User: I'm looking at a 66-residue minibinder against a phasin domain-containing protein.

Target: MTEDGRRFEIPKDMRAMAEAGFDQARQTLEKFLAGAEATAGSLEERGATVRAGAKDIGVKVLSYAEKNVQSSLDYAQSLVHAKDLPEVLKLHSEFIQGQMRSLAEQASEMGQTISRAAFDATKPKS

Starting design: MSPPVQRAKRELIVALLAGARARGEAALAALAPIDPEAHERARRRMREFDRRSEEMLRELREEERQ

Predicted structure:
């Protein structure tokens, strides 16, 4: 007779990952606002360019957060219907792999967005 | 499904929903000064999130009674 009664510690890891994502989003927004304020006070002629770049970064951060929320909700829904422990473990593994892939894509995209914003803000043009 | 595994499944779902809600709330707060129209749309999505979460938790309680 197979026993499935052993303790399962997934919730702790999931909370840590959720908290890290929240902190990352908050930090990015804080840097975004600080950058916009500093630039507006120092370089008024460049204020519109910096604000456009800061808005673009903010929109992407919020887009990433929304996609993460939707993915988490869909994953939770699939878990409700899971019938046994092997299915739960499979769904969790698939979710983690998807989250890691999304994080890598988002980091690359954000890096490009920040680089473009910095280039636009410092570019010597008219 | 055994009671300890059922409990672990419920705890995982609760943690996922709580974490997702917290991230949604943070995004909602950040959206208000940037784009008020997007903020209002996000508020409606948050209500829908809460409705679906409540339904999932109800289904879990029903499953645990069996």
């Amino acid at each position: 007779m197979t026993e499935d009664g052993r303790r399962f510690e997934i919730p702790k890891d999931m909370r840590a990952m959720a908290e890290a994502g929240f902190d990352q989003a908050r930090q990015t927004l804080e840097k975004f606002l600080a950058g916009a304020e500093a630039t507006a006070g120092s370089l008024e002629e460049r204020g519109a360019t910096v604000r456009a770049g800061a808005k673009d970064i903010g929109v992407k951060v919020l887009s990433y957060a929304e996609k993460n929320v939707q993915s988490s909700l869909d994953y939770a829904q699939s878990l409700v219907h899971a019938k046994d422990l092997p299915e739960v473990l499979k769904l969790h593994s698939e979710f983690i792999q998807g989250q890691m892939r999304s994080l890598a894509e988002q980091a690359s995209e954000m890096g490009q967005t920040i680089s473009r914003a910095a280039f636009d803000a410092t570019k010597p043009k008219s | 499904m055994s009671p300890p595994v059922q409990r672990a499944k419920r705890e995982l779902i609760v943690a996922l929903l709580a974490g997702a809600r917290a991230r949604g709330e943070a995004a909602l707060a950040a959206l208000a000064p940037i784009d008020p129209e997007a903020h209002e749309r996000a508020r409606r999505r948050m209500r829908e999130f809460d409705r679906r979460s409540e339904e999932m938790l109800r289904e879990l309680r029903e499953e645990e009674r069996q």

How does the design sit?

Expert: Every structure and outcome here is predicted, and none comes from measurement. The binder lays two helices along a largely helical site. On helix 1, L12, I13, L16 and L17 cover a hydrophobic patch that includes target Y75, A76, L79 and V80, while K9 hydrogen-bonds to the backbone of target V80 and A82. On helix 2, F49 and M56 follow the target from V69 to V80, and R45 and R52 form salt bridges with target E66 and D74. Each mutant is compared with the parent sequence, meaning the best design so far.

User: Does R52Q make it a weaker binder?

Expert: No, predicted binding is about unchanged, so the parent sequence stays. Glutamine still lies against target L73 but loses the salt bridge to D74. The pose shifts, and a new hydrogen bond from binder E59 to target H81 may compensate.

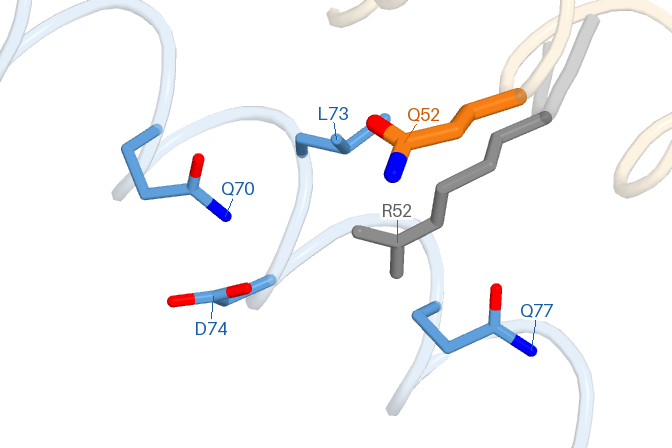
R52Q near target L73, D74 and Q77, with the old side chain gray, the new one orange and target residues blue. Here and below, any dashes link polar atoms that lie close in one sampled model; the text counts only contacts that most of the models share.

User: Is the R23P mutant better, worse or a tie?

Expert: Worse, as modelled. Arginine touches target F22 and hydrogen-bonds to N68 and S72, whereas proline meets target R26 in a shifted pose. Proline cannot donate those bonds and probably also strains helix 1.

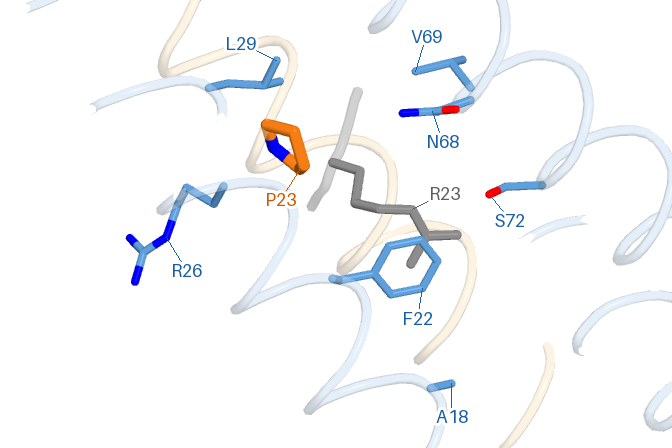
R23P near target F22, R26, N68 and S72.

User: Where does E63Q land relative to the parent sequence?

Expert: Above it in the predictions, and the edit is carried forward. Near the end of helix 2, glutamate only grazes target V80, but glutamine hydrogen-bonds to its backbone. An amide can donate to a backbone carbonyl and a carboxylate cannot, which likely explains the gain.

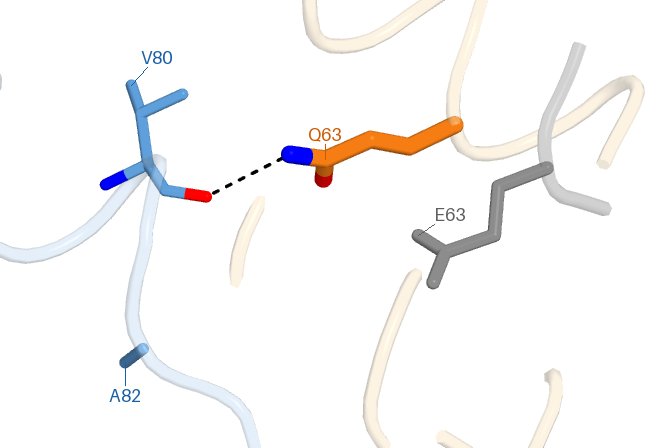
E63Q beside target V80 and A82.

User: What happens to binding with I13L and L31R?

Expert: It is predicted to weaken. Binder position 13 moves from target L79 and V80 to A76 and V80. Further along helix 1, position 31 trades hydrophobic contact with target L62 for a salt bridge to target E37. That may be a poor exchange, but either edit could be responsible.

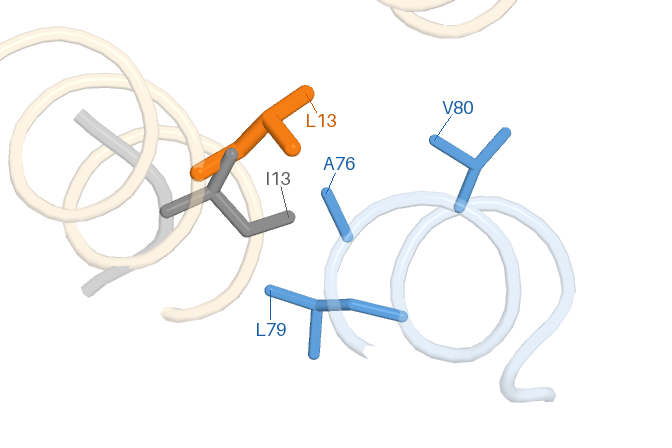
I13L among target A76, L79 and V80.

User: Are M56F and Q63Y together predicted to strengthen or weaken binding?

Expert: To weaken it greatly. The pose shifts, and binder position 56 leaves target L73, A76, Q77 and V80 for F8, I10 and P11 near the target's N-terminus. Position 63 swaps its backbone hydrogen bond from target V80 to G5. Helix 2 seems to lose its seat on the target helix, though neither edit can be blamed alone.

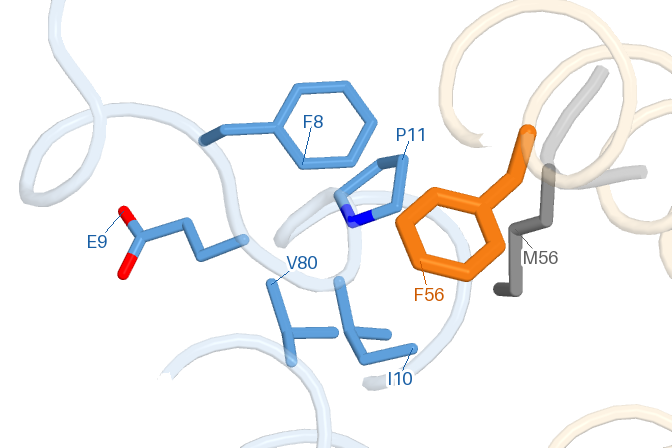
M56F with target F8, I10, P11 and V80, the old binder overlaid on the new pose.

User: Does L16F weaken binding?

Expert: Yes, predicted binding is weaker. Leucine in helix 1 rests against target Y75, and phenylalanine also reaches F22, S72 and F95. More contact need not mean a better fit: the rigid ring may crowd this aromatic patch.

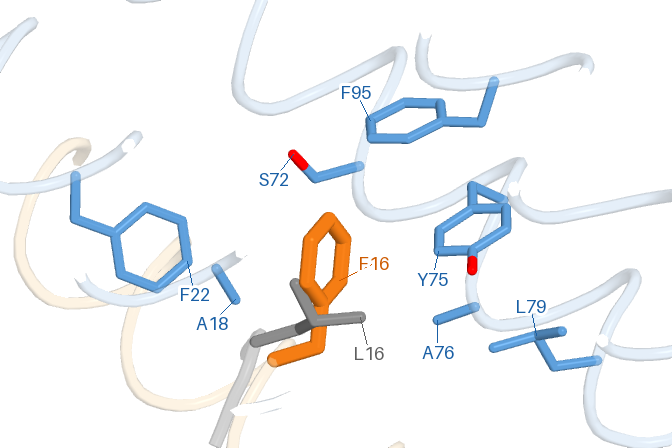
L16F among target F22, S72, Y75 and F95.

User: How would you tag I13Q with A27R: better, worse or tie?

Expert: Worse, by a large predicted margin. Binder Q13 keeps target L79 and hydrogen-bonds to the backbone of A76, but loses V80. Binder R27 settles against target L62 and A65, which alanine only brushes, adding a backbone hydrogen bond to L62 and a salt bridge to E66. The cost of a polar group in the hydrophobic patch plausibly outweighs these gains, though the edits are not separated.

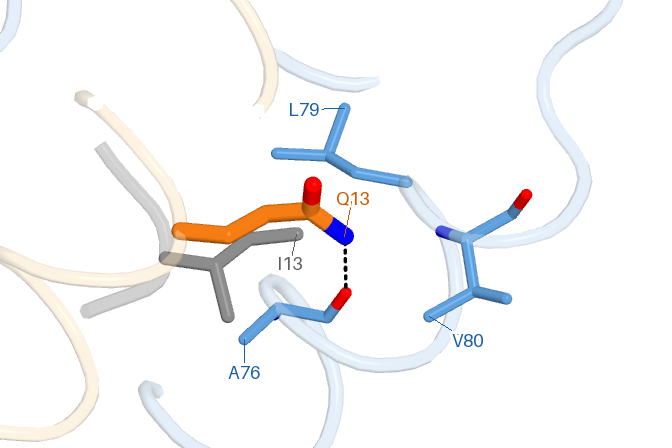
I13Q among target A76, L79 and V80.

User: Where does M56V land?

Expert: On par with the parent sequence in predicted binding. The shorter valine keeps target Q77 but gives up L73, A76 and V80. New contacts elsewhere, including a salt bridge from binder D35 to target K55, may offset that.

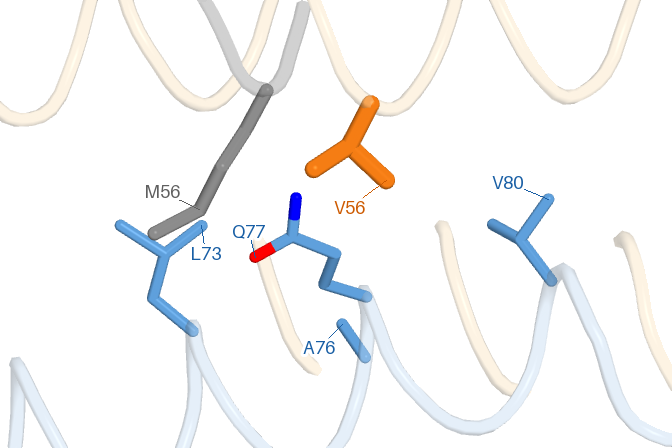
M56V facing target L73, A76, Q77 and V80.

User: What happens if we go with A8R and L16Y?

Expert: Computed binding gets much weaker. In helix 1, R8 leans on target F8, which alanine hardly reaches, and Y16 adds target P11 and F95 to the Y75 contact. Given L16F, a ring at position 16 is the likelier culprit, but A8R may contribute.

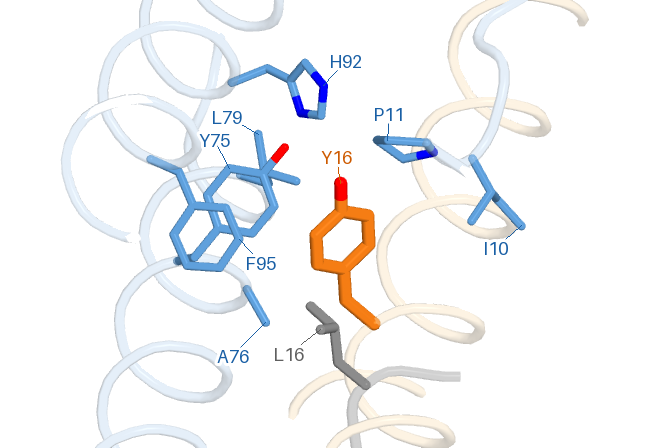
L16Y among target P11, Y75 and F95.

User: Is I13S predicted to strengthen or weaken binding?

Expert: To weaken it greatly. Isoleucine nestles against target L79 and V80, whereas serine scarcely reaches A76 and L79. This lone edit suggests that binder position 13 needs a substantial hydrophobic side chain.

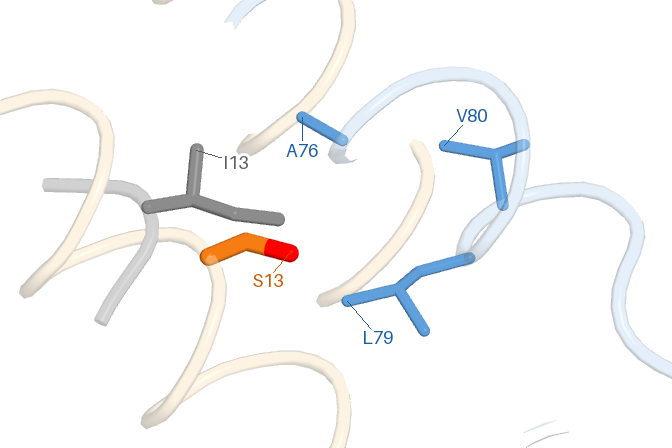
I13S among target A76, L79 and V80.

User: Does A42L make a weaker binder?

Expert: No, it is predicted to make a stronger one, and it joins E63Q in the parent sequence. Alanine on helix 2 just skims target E66, while leucine reaches L62 and A65. Covering that nonpolar surface probably helps, as may a new contact between binder L31 and target V61.

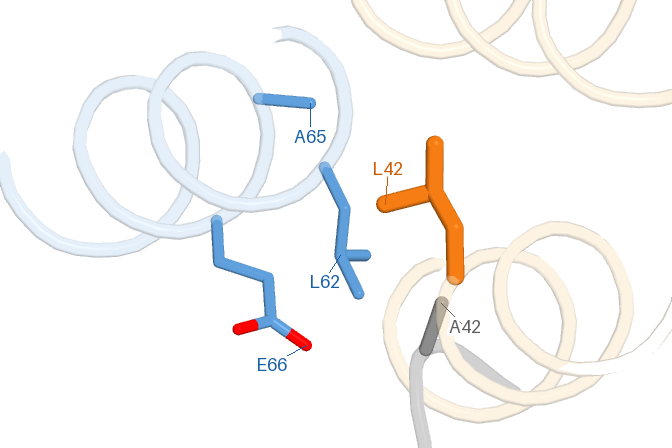
A42L beside target L62, A65 and E66.

User: Better, worse or tie for L12W?

Expert: A predicted tie. This helix 1 position leaves target M14 and L79 for F8, P11 and H92, and gains a hydrogen bond to Y75. The new contacts appear to be worth about as much as the old.

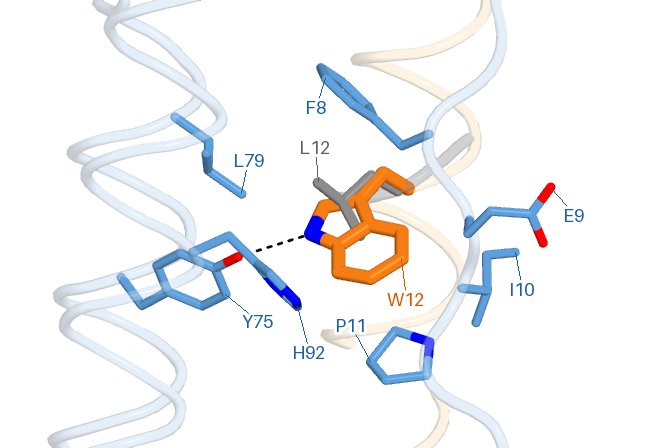
L12W with target F8, P11, Y75 and H92, the old binder overlaid on the new pose.

User: Where does A26G fall against the parent sequence?

Expert: Level with it, as computed. Alanine lightly brushes target L29 and L33, and glycine does the same to F22, so this helix 1 position seems to contribute little.

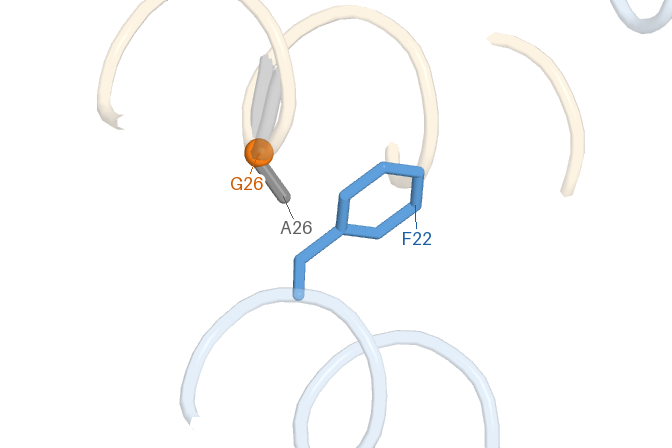
A26G near target F22, the old binder overlaid on the new pose.

User: What happens to binding with I13L and L16A?

Expert: It is predicted to improve, and both edits enter the parent sequence. Binder position 13 stays hydrophobic, touching target A76 and L79 in place of L79 and V80. Leucine at 16 by now contacts target F22, Y75, A76 and F95, and alanine keeps only Y75. A small residue may let helix 1 settle better, which fits the losses with rings there and the new contacts of binder K9 with target V80 and binder L12 with target H92. Still, the credit belongs to the pair.

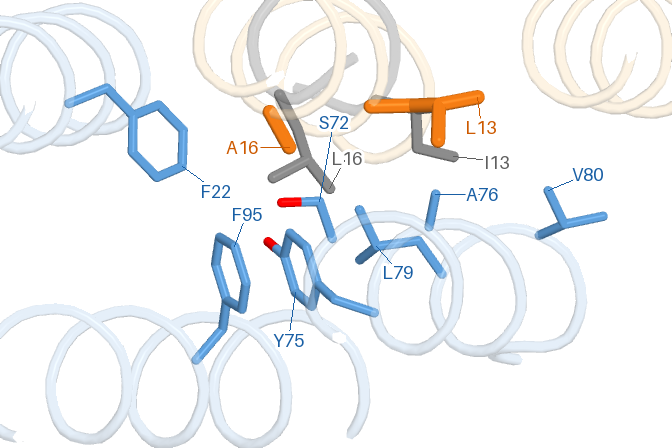
L16A and I13L among target F22, Y75, A76, L79, V80 and F95.

User: Should A26I with L60M strengthen or weaken binding?

Expert: Neither; predicted binding stays about the same. Both positions lack steady contact beforehand. Now I26 on helix 1 meets target F22 and M60 on helix 2 meets target V80, while binder R52 loses a hydrogen bond to target Q77. These changes may be minor or may cancel.

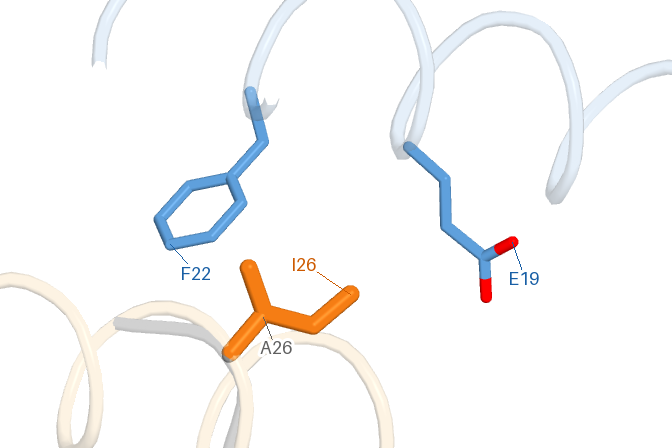
A26I near target E19 and F22, the old binder overlaid on the new pose.

User: Do E11Q and L42V weaken the binder?

Expert: No, modelled binding is essentially unchanged. Position 11 on helix 1 loses only a glancing contact with target R15. Valine at 42 still covers target L62 and A65, so a smaller branched side chain seems sufficient.

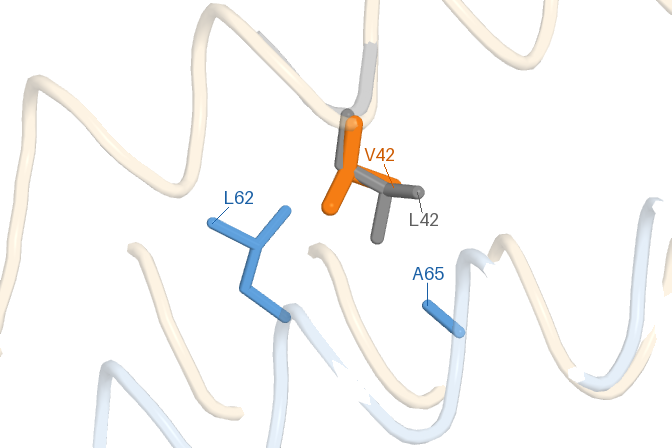
L42V beside target L62 and A65.

User: Which tag fits the R41N mutant: better, worse or tie?

Expert: Tie, in the predictions. Arginine on helix 2 lies along target L62 and forms a salt bridge with E66, while asparagine makes no lasting contact. The contacts don't explain why that loss is tolerated.

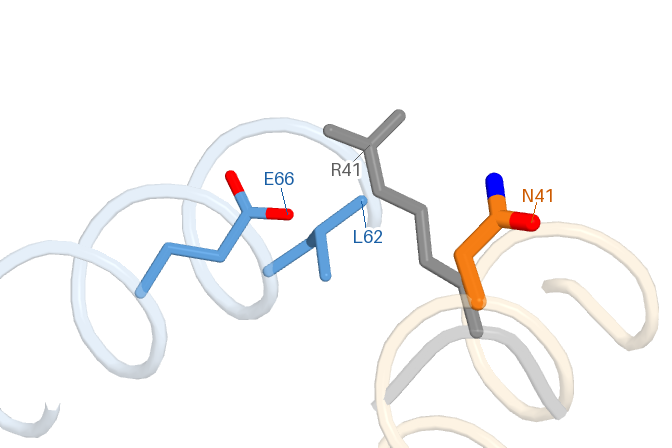
R41N near target L62 and E66.

User: Where does R52E land?

Expert: On par with the parent sequence, as modelled. A hydrogen bond to target Q77 gives way to contact with L73, and elsewhere binder E37 gains a salt bridge to target K55. Together with R52Q, this suggests that charge at position 52 matters little.

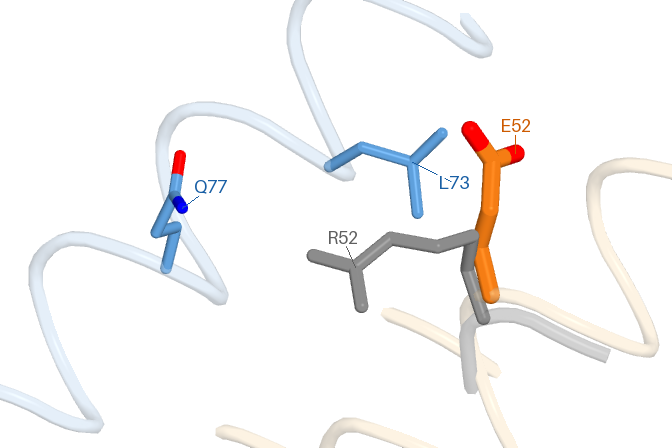
R52E near target L73 and Q77.

User: What happens if we go with M56W?

Expert: Very little; predicted binding is roughly unchanged. Tryptophan keeps target A76, Q77 and V80 and exchanges L73 for H81. Binder position 56 accepts both valine and tryptophan, so bulk alone is unlikely to explain the drop seen for M56F with Q63Y.

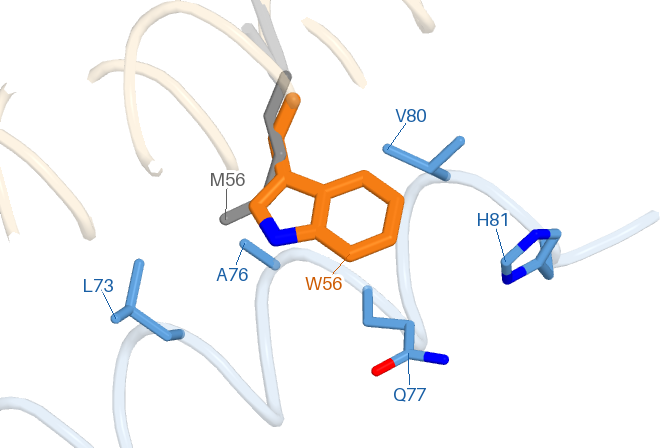
M56W facing target L73, A76, Q77, V80 and H81.

User: Which design is best overall?

Expert: The one carrying I13L, L16A, A42L and E63Q. It is predicted to bind far better than the start, and its interface is modelled with confidence.

Final design: MSPPVQRAKRELLVAALAGARARGEAALAALAPIDPEAHERLRRRMREFDRRSEEMLRELREQERQ

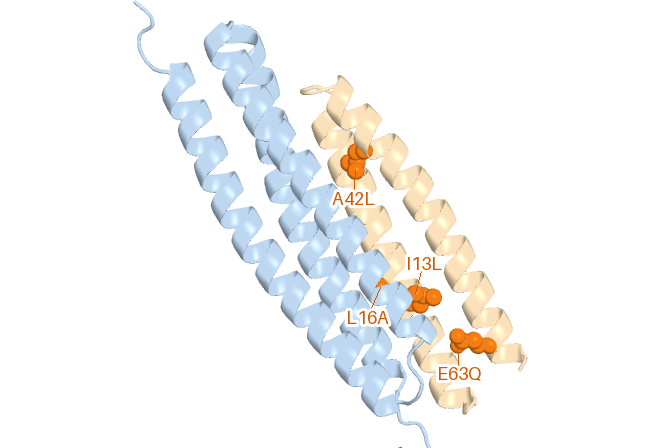
The final complex, with the target pale blue, the binder pale orange and side chains that differ from the start as orange spheres.

User: What does this target want from a binder?

Expert: The predictions favor aliphatic side chains on its nonpolar patches: leucine or isoleucine at binder position 13, around target L79, and leucine or valine at 42, over target L62 and A65. They favor a small alanine at 16 facing target Y75, at least alongside binder L13, and glutamine at 63 to hydrogen-bond to the backbone of target V80. Binder R23, which bonds to target N68, is worth keeping, though proline is its only comparison. Binder K9, L31 and F49 also line the interface, but no mutant isolates their roles.

Binder positions 12, 26, 41, 52 and 56 look more forgiving, and the salt bridges from 41 and 52 appear dispensable. The predictions argue against polar residues at 13, aromatic rings at 16 and proline at 23, and against pairing I13L with L31R or M56F with Q63Y.